Designing a Minibinder for a Zoogloea DUF4136 Protein

A binder for this site on the DUF4136 domain-containing protein from Zoogloea faced a mixed chemical problem. The surface offered charged, polar and aromatic side chains on its strands and loops, beside a partly nonpolar helix. Covering such a surface removes water, whose hydrogen bonds must be compensated.

Target sequence: MRLRLLHLSTFLAALLTCTGAMAEPPTLHWQVPLPAGQGWRIVDLREGKGVRHEEYIPRGQGVEDYRERILIQRFKAPDMSPETYLGHIATGLAGHCRGFTTSGLVAGVREGLPHATRSAYCGTFNGRDYGYVIAQKVFRDDDHLFVVEREWRVPGFFVDATGMASLNFGSSAEDEALKKDIRQAVRWLTEQVNPGGAAPMPGAAPAAVPTAPEPTLQRARRKP

Starting 64-residue binder: MDDNAEIYLAYKMRFRDNGKLKEMYIYIVIYDDDDGNVYTYVYVVIKDDDDEIVYRYLAEKRKK

All structures and binding outcomes here were computed, and none was measured. Each variant was compared with the best so far, the working design. Swapped residues belong to the binder, and the partners they touch belong to the target.

1. A5P changed Ala5, a first-strand residue with no lasting target contact. In a word, the predicted effect was neutral. Proline found no partner either, although the binder shifted, and the swap was not kept.

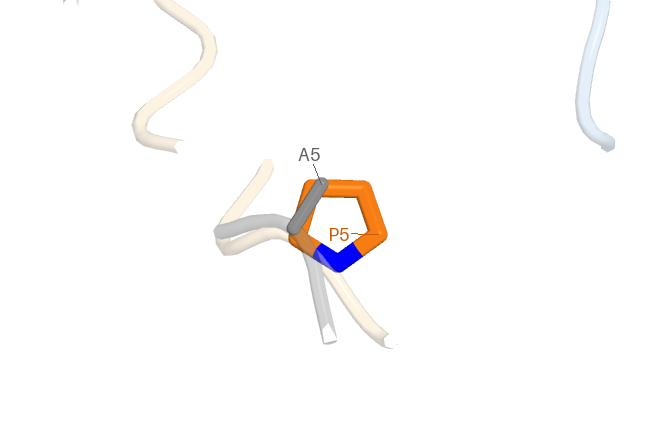
A5P, with no target residue near enough to draw; close-ups show old side chains in gray, new ones in orange and target residues in blue. Throughout, dashed lines are the polar contacts of just the one model drawn; the text follows the consensus of the predictions, so the two can differ.

2. I26V+I46G shortened two strand residues: Ile26 lay against Gly92 and Leu93 of the target helix, while Ile46 grazed His96 and Asn126. Predicted binding came out weaker than for the working design. No reliable binding arrangement emerged. Lost nonpolar surface, or a strand loosened by glycine, may have been responsible.

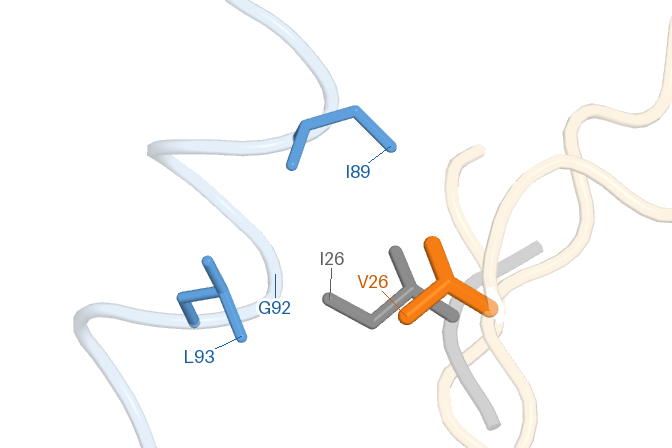
I26V beside target Ile89, Gly92 and Leu93.

3. A10I+Y11H+K12R altered the entry to the second strand. Ala10 touched Tyr85; Tyr11 met Leu71 and hydrogen-bonded to Glu149 and Glu151; Lys12 paired with Asp44. With these swaps, modelled binding improved, and all were kept. Ile10 reached Phe75, Tyr85 and Ile89, His11 kept the Glu149 bond but lost Glu151, and Arg12 bridged both Asp44 and Glu55. Added nonpolar burial and charge pairing plausibly helped, though no swap was tested alone.

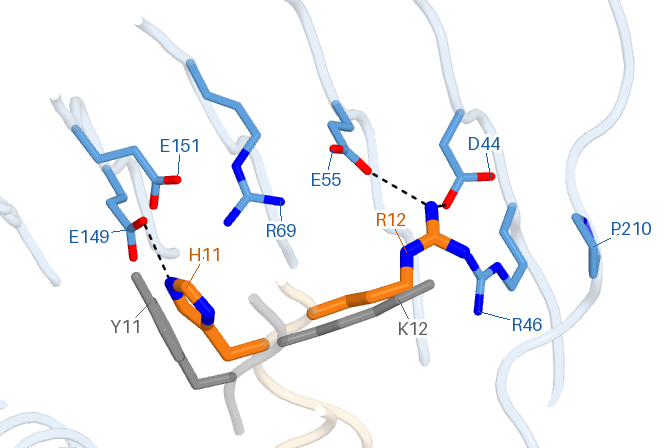
Y11H and K12R amid target residues including Asp44, Glu55, Glu149 and Glu151.

4. I10P+A59V replaced Ile10, in its loop against Phe75, Tyr85 and Ile89, and fifth-strand Ala59, which brushed His88. The pair seemed to enhance predicted affinity and was carried forward. Pro10 only skimmed Gln73 and Glu214, but Val59 settled against His88. As the binder shifted, its Tyr8 reached target Met80 and its Leu9 reached Val51 and Gln73. Proline may have stiffened the loop in a useful shape, or valine's extra bulk may have helped.

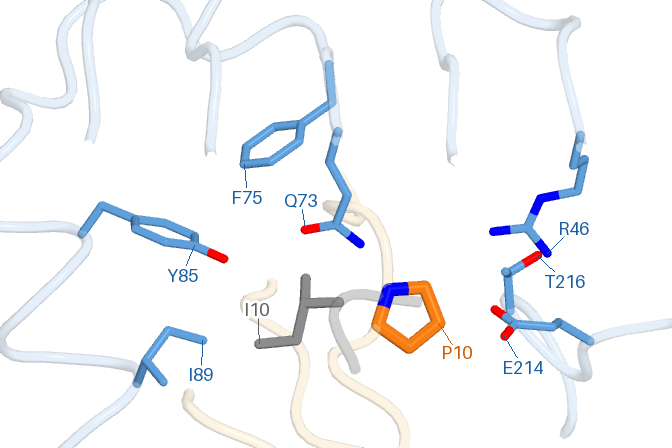
I10P near target Gln73, Phe75, Tyr85, Ile89 and Glu214.

5. V44N+V54W changed Val44, which rested on Gly92 and His96, and Val54, which had no stable partner. The swaps greatly weakened computed binding. The complex could not be modelled with confidence. Asparagine probably suited the close helix contact poorly, since its amide needs hydrogen bonds, though the bulky tryptophan could also have interfered.

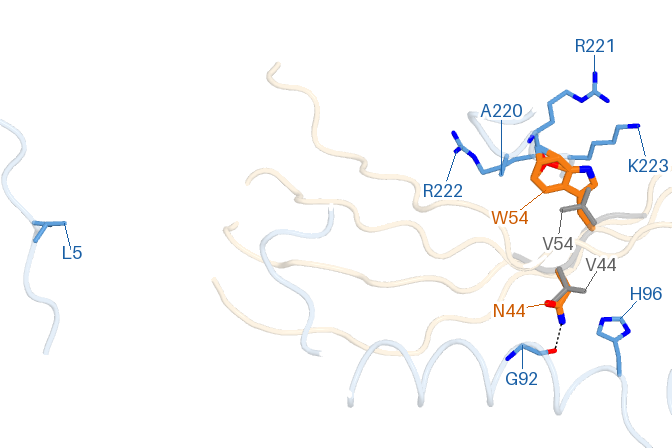
V44N and V54W with target Gly92, His96 and Ala220 through Lys223.

6. R12E+I28V changed Arg12, salt-bridged to Asp44, Glu55 and Glu214, and Ile28, nestled against Met80, Tyr85 and His88. The prediction, in short, was far worse. Glu12 gained a salt bridge to Arg46 but lost the old ones and faced the like charge of Asp44, while Val28 no longer reached Tyr85. Reversing charge in an acidic patch was a likely cost, perhaps compounded by the smaller valine.

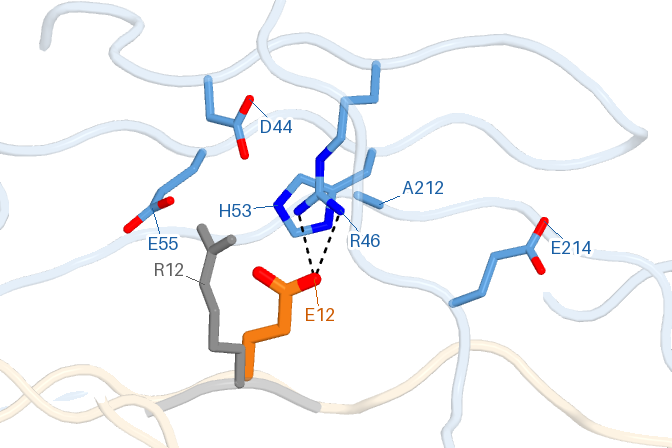
R12E among target Asp44, Arg46, Glu55 and Glu214.

7. I7R+Y57R put arginine in place of Ile7 and Tyr57, strand residues lightly touching Leu217 and His96, respectively. Binding was predicted to be weaker than for the working design. The binder moved, and neither arginine secured a partner. The small contact losses did not clearly explain the decline.

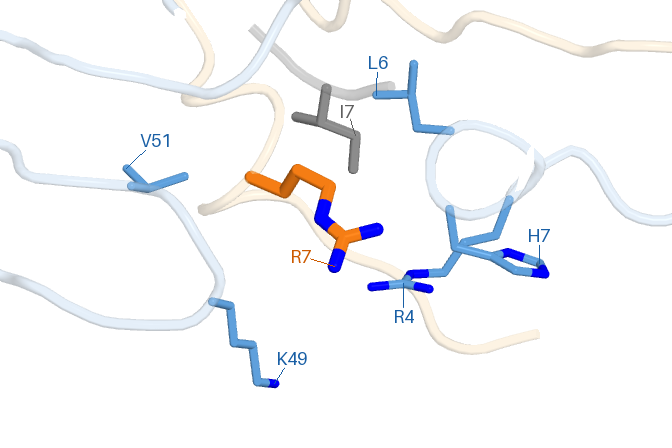
I7R near target Arg4, Leu6, His7, Lys49 and Val51, with the old binder laid onto the new pose.

8. Y8M+V44I changed loop residue Tyr8, lying against Phe75, Ala77 and Met80, and Val44, against Gly92 and His96. When these were introduced, predicted binding declined sharply. Both new residues retained those partners, but the binder shifted, parting its His11 from target Ile89 and its Ile26 from target Gly92. Methionine may have fitted less well than a flat ring, or isoleucine may have crowded the helix.

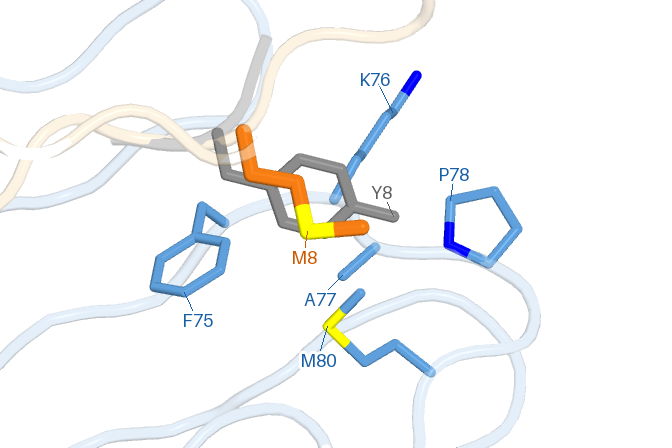
Y8M beside target Phe75, Ala77 and Met80.

9. I28E+K47S+D50M replaced Ile28, against Met80, Tyr85 and His88, along with Lys47, which grazed Pro215, and Asp50, an unpartnered loop residue. The combination seemed to diminish computed affinity severely. No dependable placement of the binder was found. Burying a carboxylate in the largely nonpolar patch around position 28 was the likeliest cause, though not an isolated one.

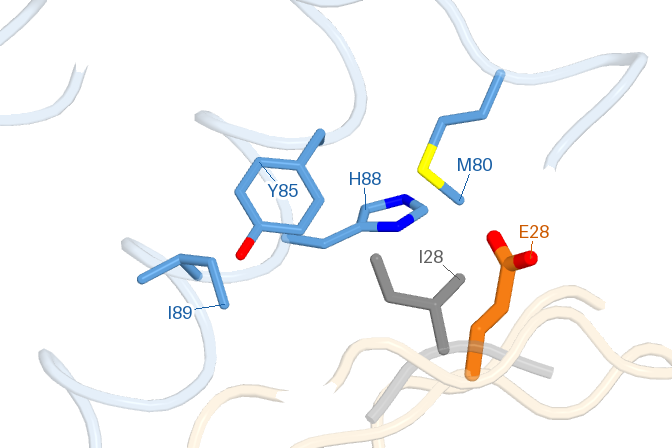
I28E facing target Met80, Tyr85, His88 and Ile89.

10. I28M alone changed the same third-strand isoleucine, with its contacts to Met80, Tyr85 and His88. It weakened predicted binding. Methionine kept those partners and added Ile89 as the binder shifted, so broader contact was not enough. Isoleucine's compact, branched shape probably fitted better, and such side chains also favor strands.

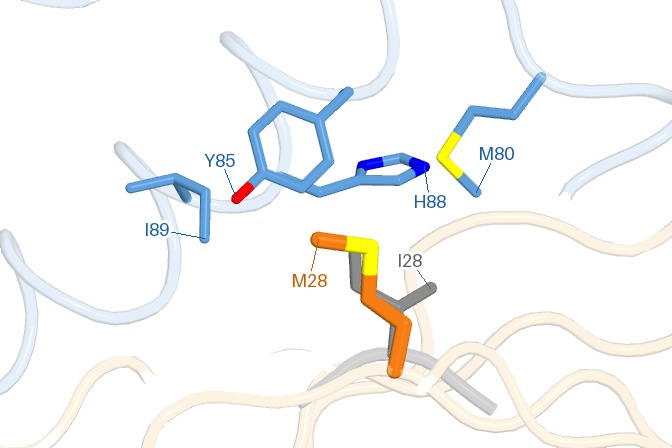
I28M facing target Met80, Tyr85, His88 and Ile89.

11. E6V replaced first-strand Glu6, which only brushed Pro78. One word summed up the prediction: neutral. Valine held no contact, and although binder Val59 reached target Thr91, the working design stayed unchanged.

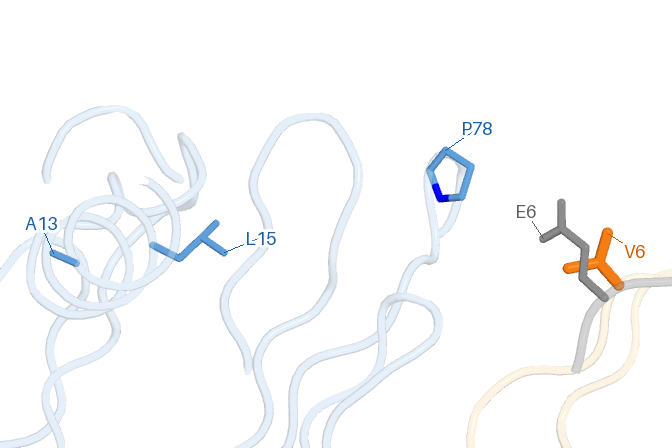
E6V with target Ala13, Leu15 and Pro78.

12. E6S put a small polar residue in place of that same glutamate beside Pro78. Computed binding came out about equal to that of the working design, and Glu6 remained. Serine also lacked a partner, suggesting that merely removing the negative charge achieved little.

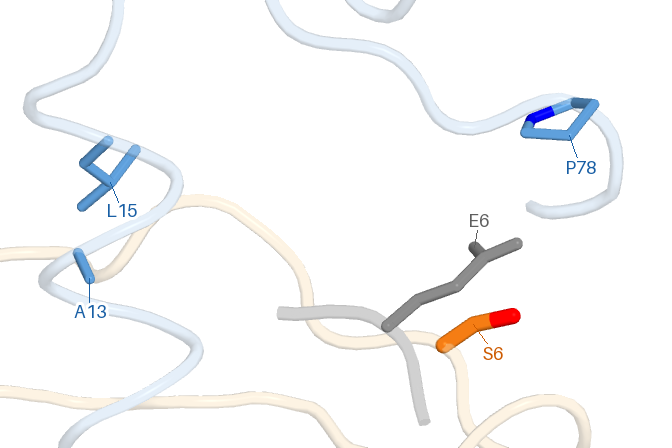
E6S with target Ala13, Leu15 and Pro78.

13. E6K+H11Y changed Glu6, still near Pro78, and His11, which touched Ile89 and hydrogen-bonded to Glu149. With both introduced, predicted binding improved, giving a new working design. Lys6 formed a salt bridge with Asp79, which neither valine nor serine could offer. The restored Tyr11 lay against Leu71, Ile89 and Glu149 and bonded to both Glu149 and Glu151. Its longer reach and hydroxyl probably suited this partly oily, partly acidic pocket, though either swap could have supplied the gain.

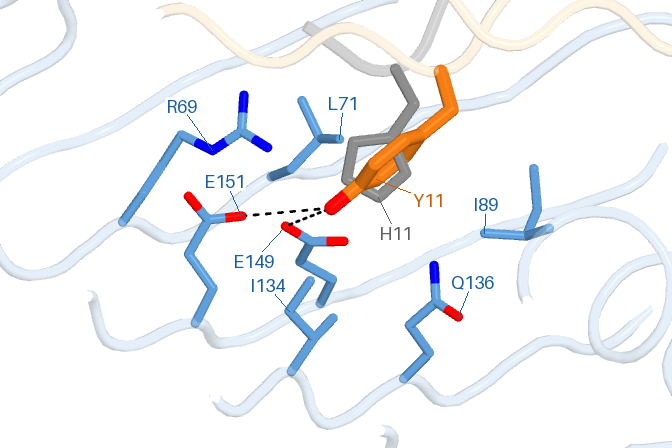
H11Y among target Leu71, Ile89, Glu149 and Glu151.

14. M24R+D48A changed third-strand Met24, resting against His96 and Phe125, and Asp48, a loop residue without a regular partner. The pair seemed to reduce modelled affinity drastically. The binder's position became uncertain. Arginine likely brought an uncompensated charge between the target's rings, although an effect of alanine on the loop could not be excluded.

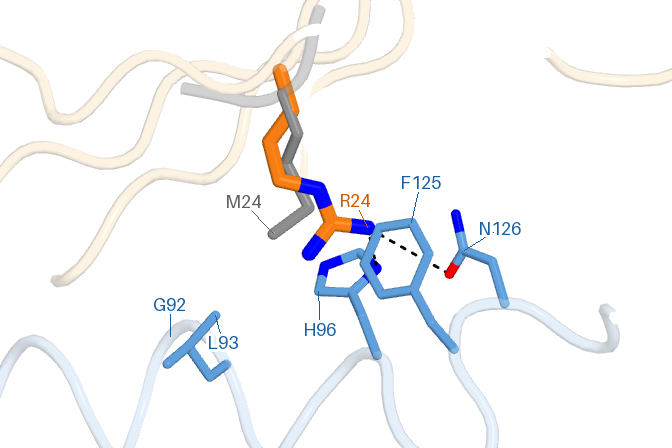
M24R near target Leu93, His96 and Phe125.

15. I26Q+R56M replaced Ile26, lying on Ile89, Gly92 and Leu93, and Arg56, which had no persistent contact. The swaps weakened predicted binding substantially, leaving no trustworthy model of the complex. Together with the earlier valine variant, this suggested that the helix face needed a full-sized nonpolar residue at position 26, though both variants carried a second swap.

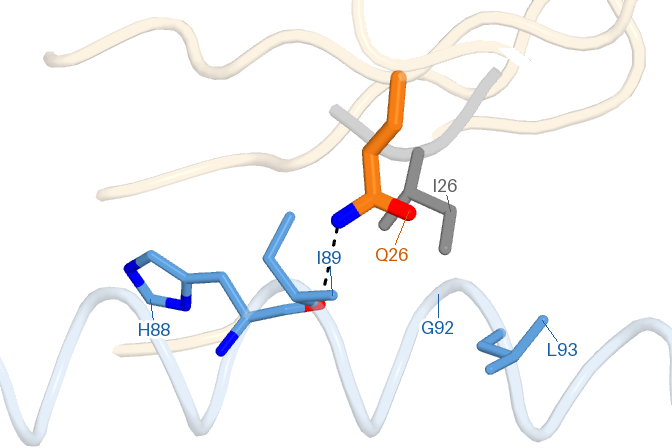
I26Q against target His88, Ile89, Gly92 and Leu93.

16. Y11E+L21Y changed Tyr11, in its pocket bonded to Glu149 and Glu151, and third-strand Leu21, against Glu64. The computed result, briefly put, was much worse. Tyr21 still touched Glu64, but Glu11 lost the ring contacts and hydrogen bonds and sat near Glu149. Repulsion between carboxylates probably hurt, in a pocket that had accepted both tyrosine and histidine.

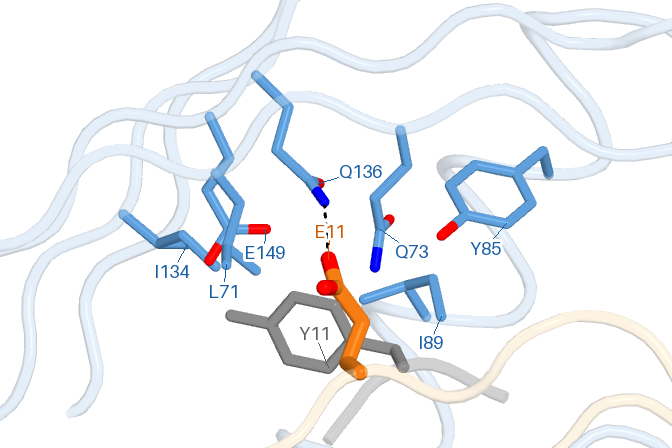
Y11E near target Leu71, Ile89 and Glu149.

17. L9F enlarged loop residue Leu9, which touched Val51, Gln73 and Phe75. Predicted binding came out stronger than for the working design, and the swap was kept. Phenylalanine retained those partners and added His53. The gain belonged to this lone swap, probably because a broad ring covered the target's strand surface more fully.

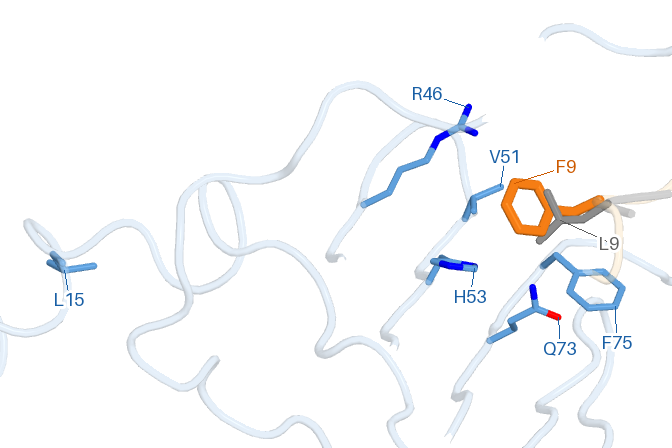
L9F among target Val51, His53, Gln73 and Phe75.

This variant was the overall best, carrying E6K+L9F+A10P+K12R+A59V. It was predicted to bind far better than the start, with a confidently modelled interface.

Final binder: MDDNAKIYFPYRMRFRDNGKLKEMYIYIVIYDDDDGNVYTYVYVVIKDDDDEIVYRYLVEKRKK

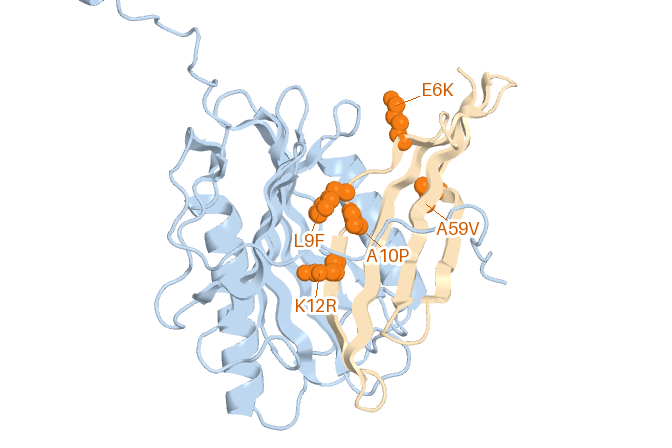
The final complex, with the target pale blue, the binder pale orange and side chains differing from the start as orange spheres.

For this target, the predictions favored a binder with aromatic rings and positive charges around its second strand. Phe9 had the most direct support, while Tyr8 covered target Phe75 and Met80, and Tyr11 combined nonpolar contact with bonds to target Glu149 and Glu151. Arg12 complemented target Asp44 and Glu55, and Lys6 paired with target Asp79. Binder residues 13 to 17, never varied, extended the interface toward target Tyr66, Phe125 and Arg128.

Against the target helix and its neighbors, the predictions favored closely fitted nonpolar side chains: binder Met24, Ile26, Ile28, Val44 and Val59. Pro10 in the loop arrived with Val59, and like most of these preferences it rested on combined swaps. The models argued against acidic residues at binder positions 11 and 12, against polar or charged ones at 24, 26, 28 and 44, and against assuming that one nonpolar side chain could stand in for another.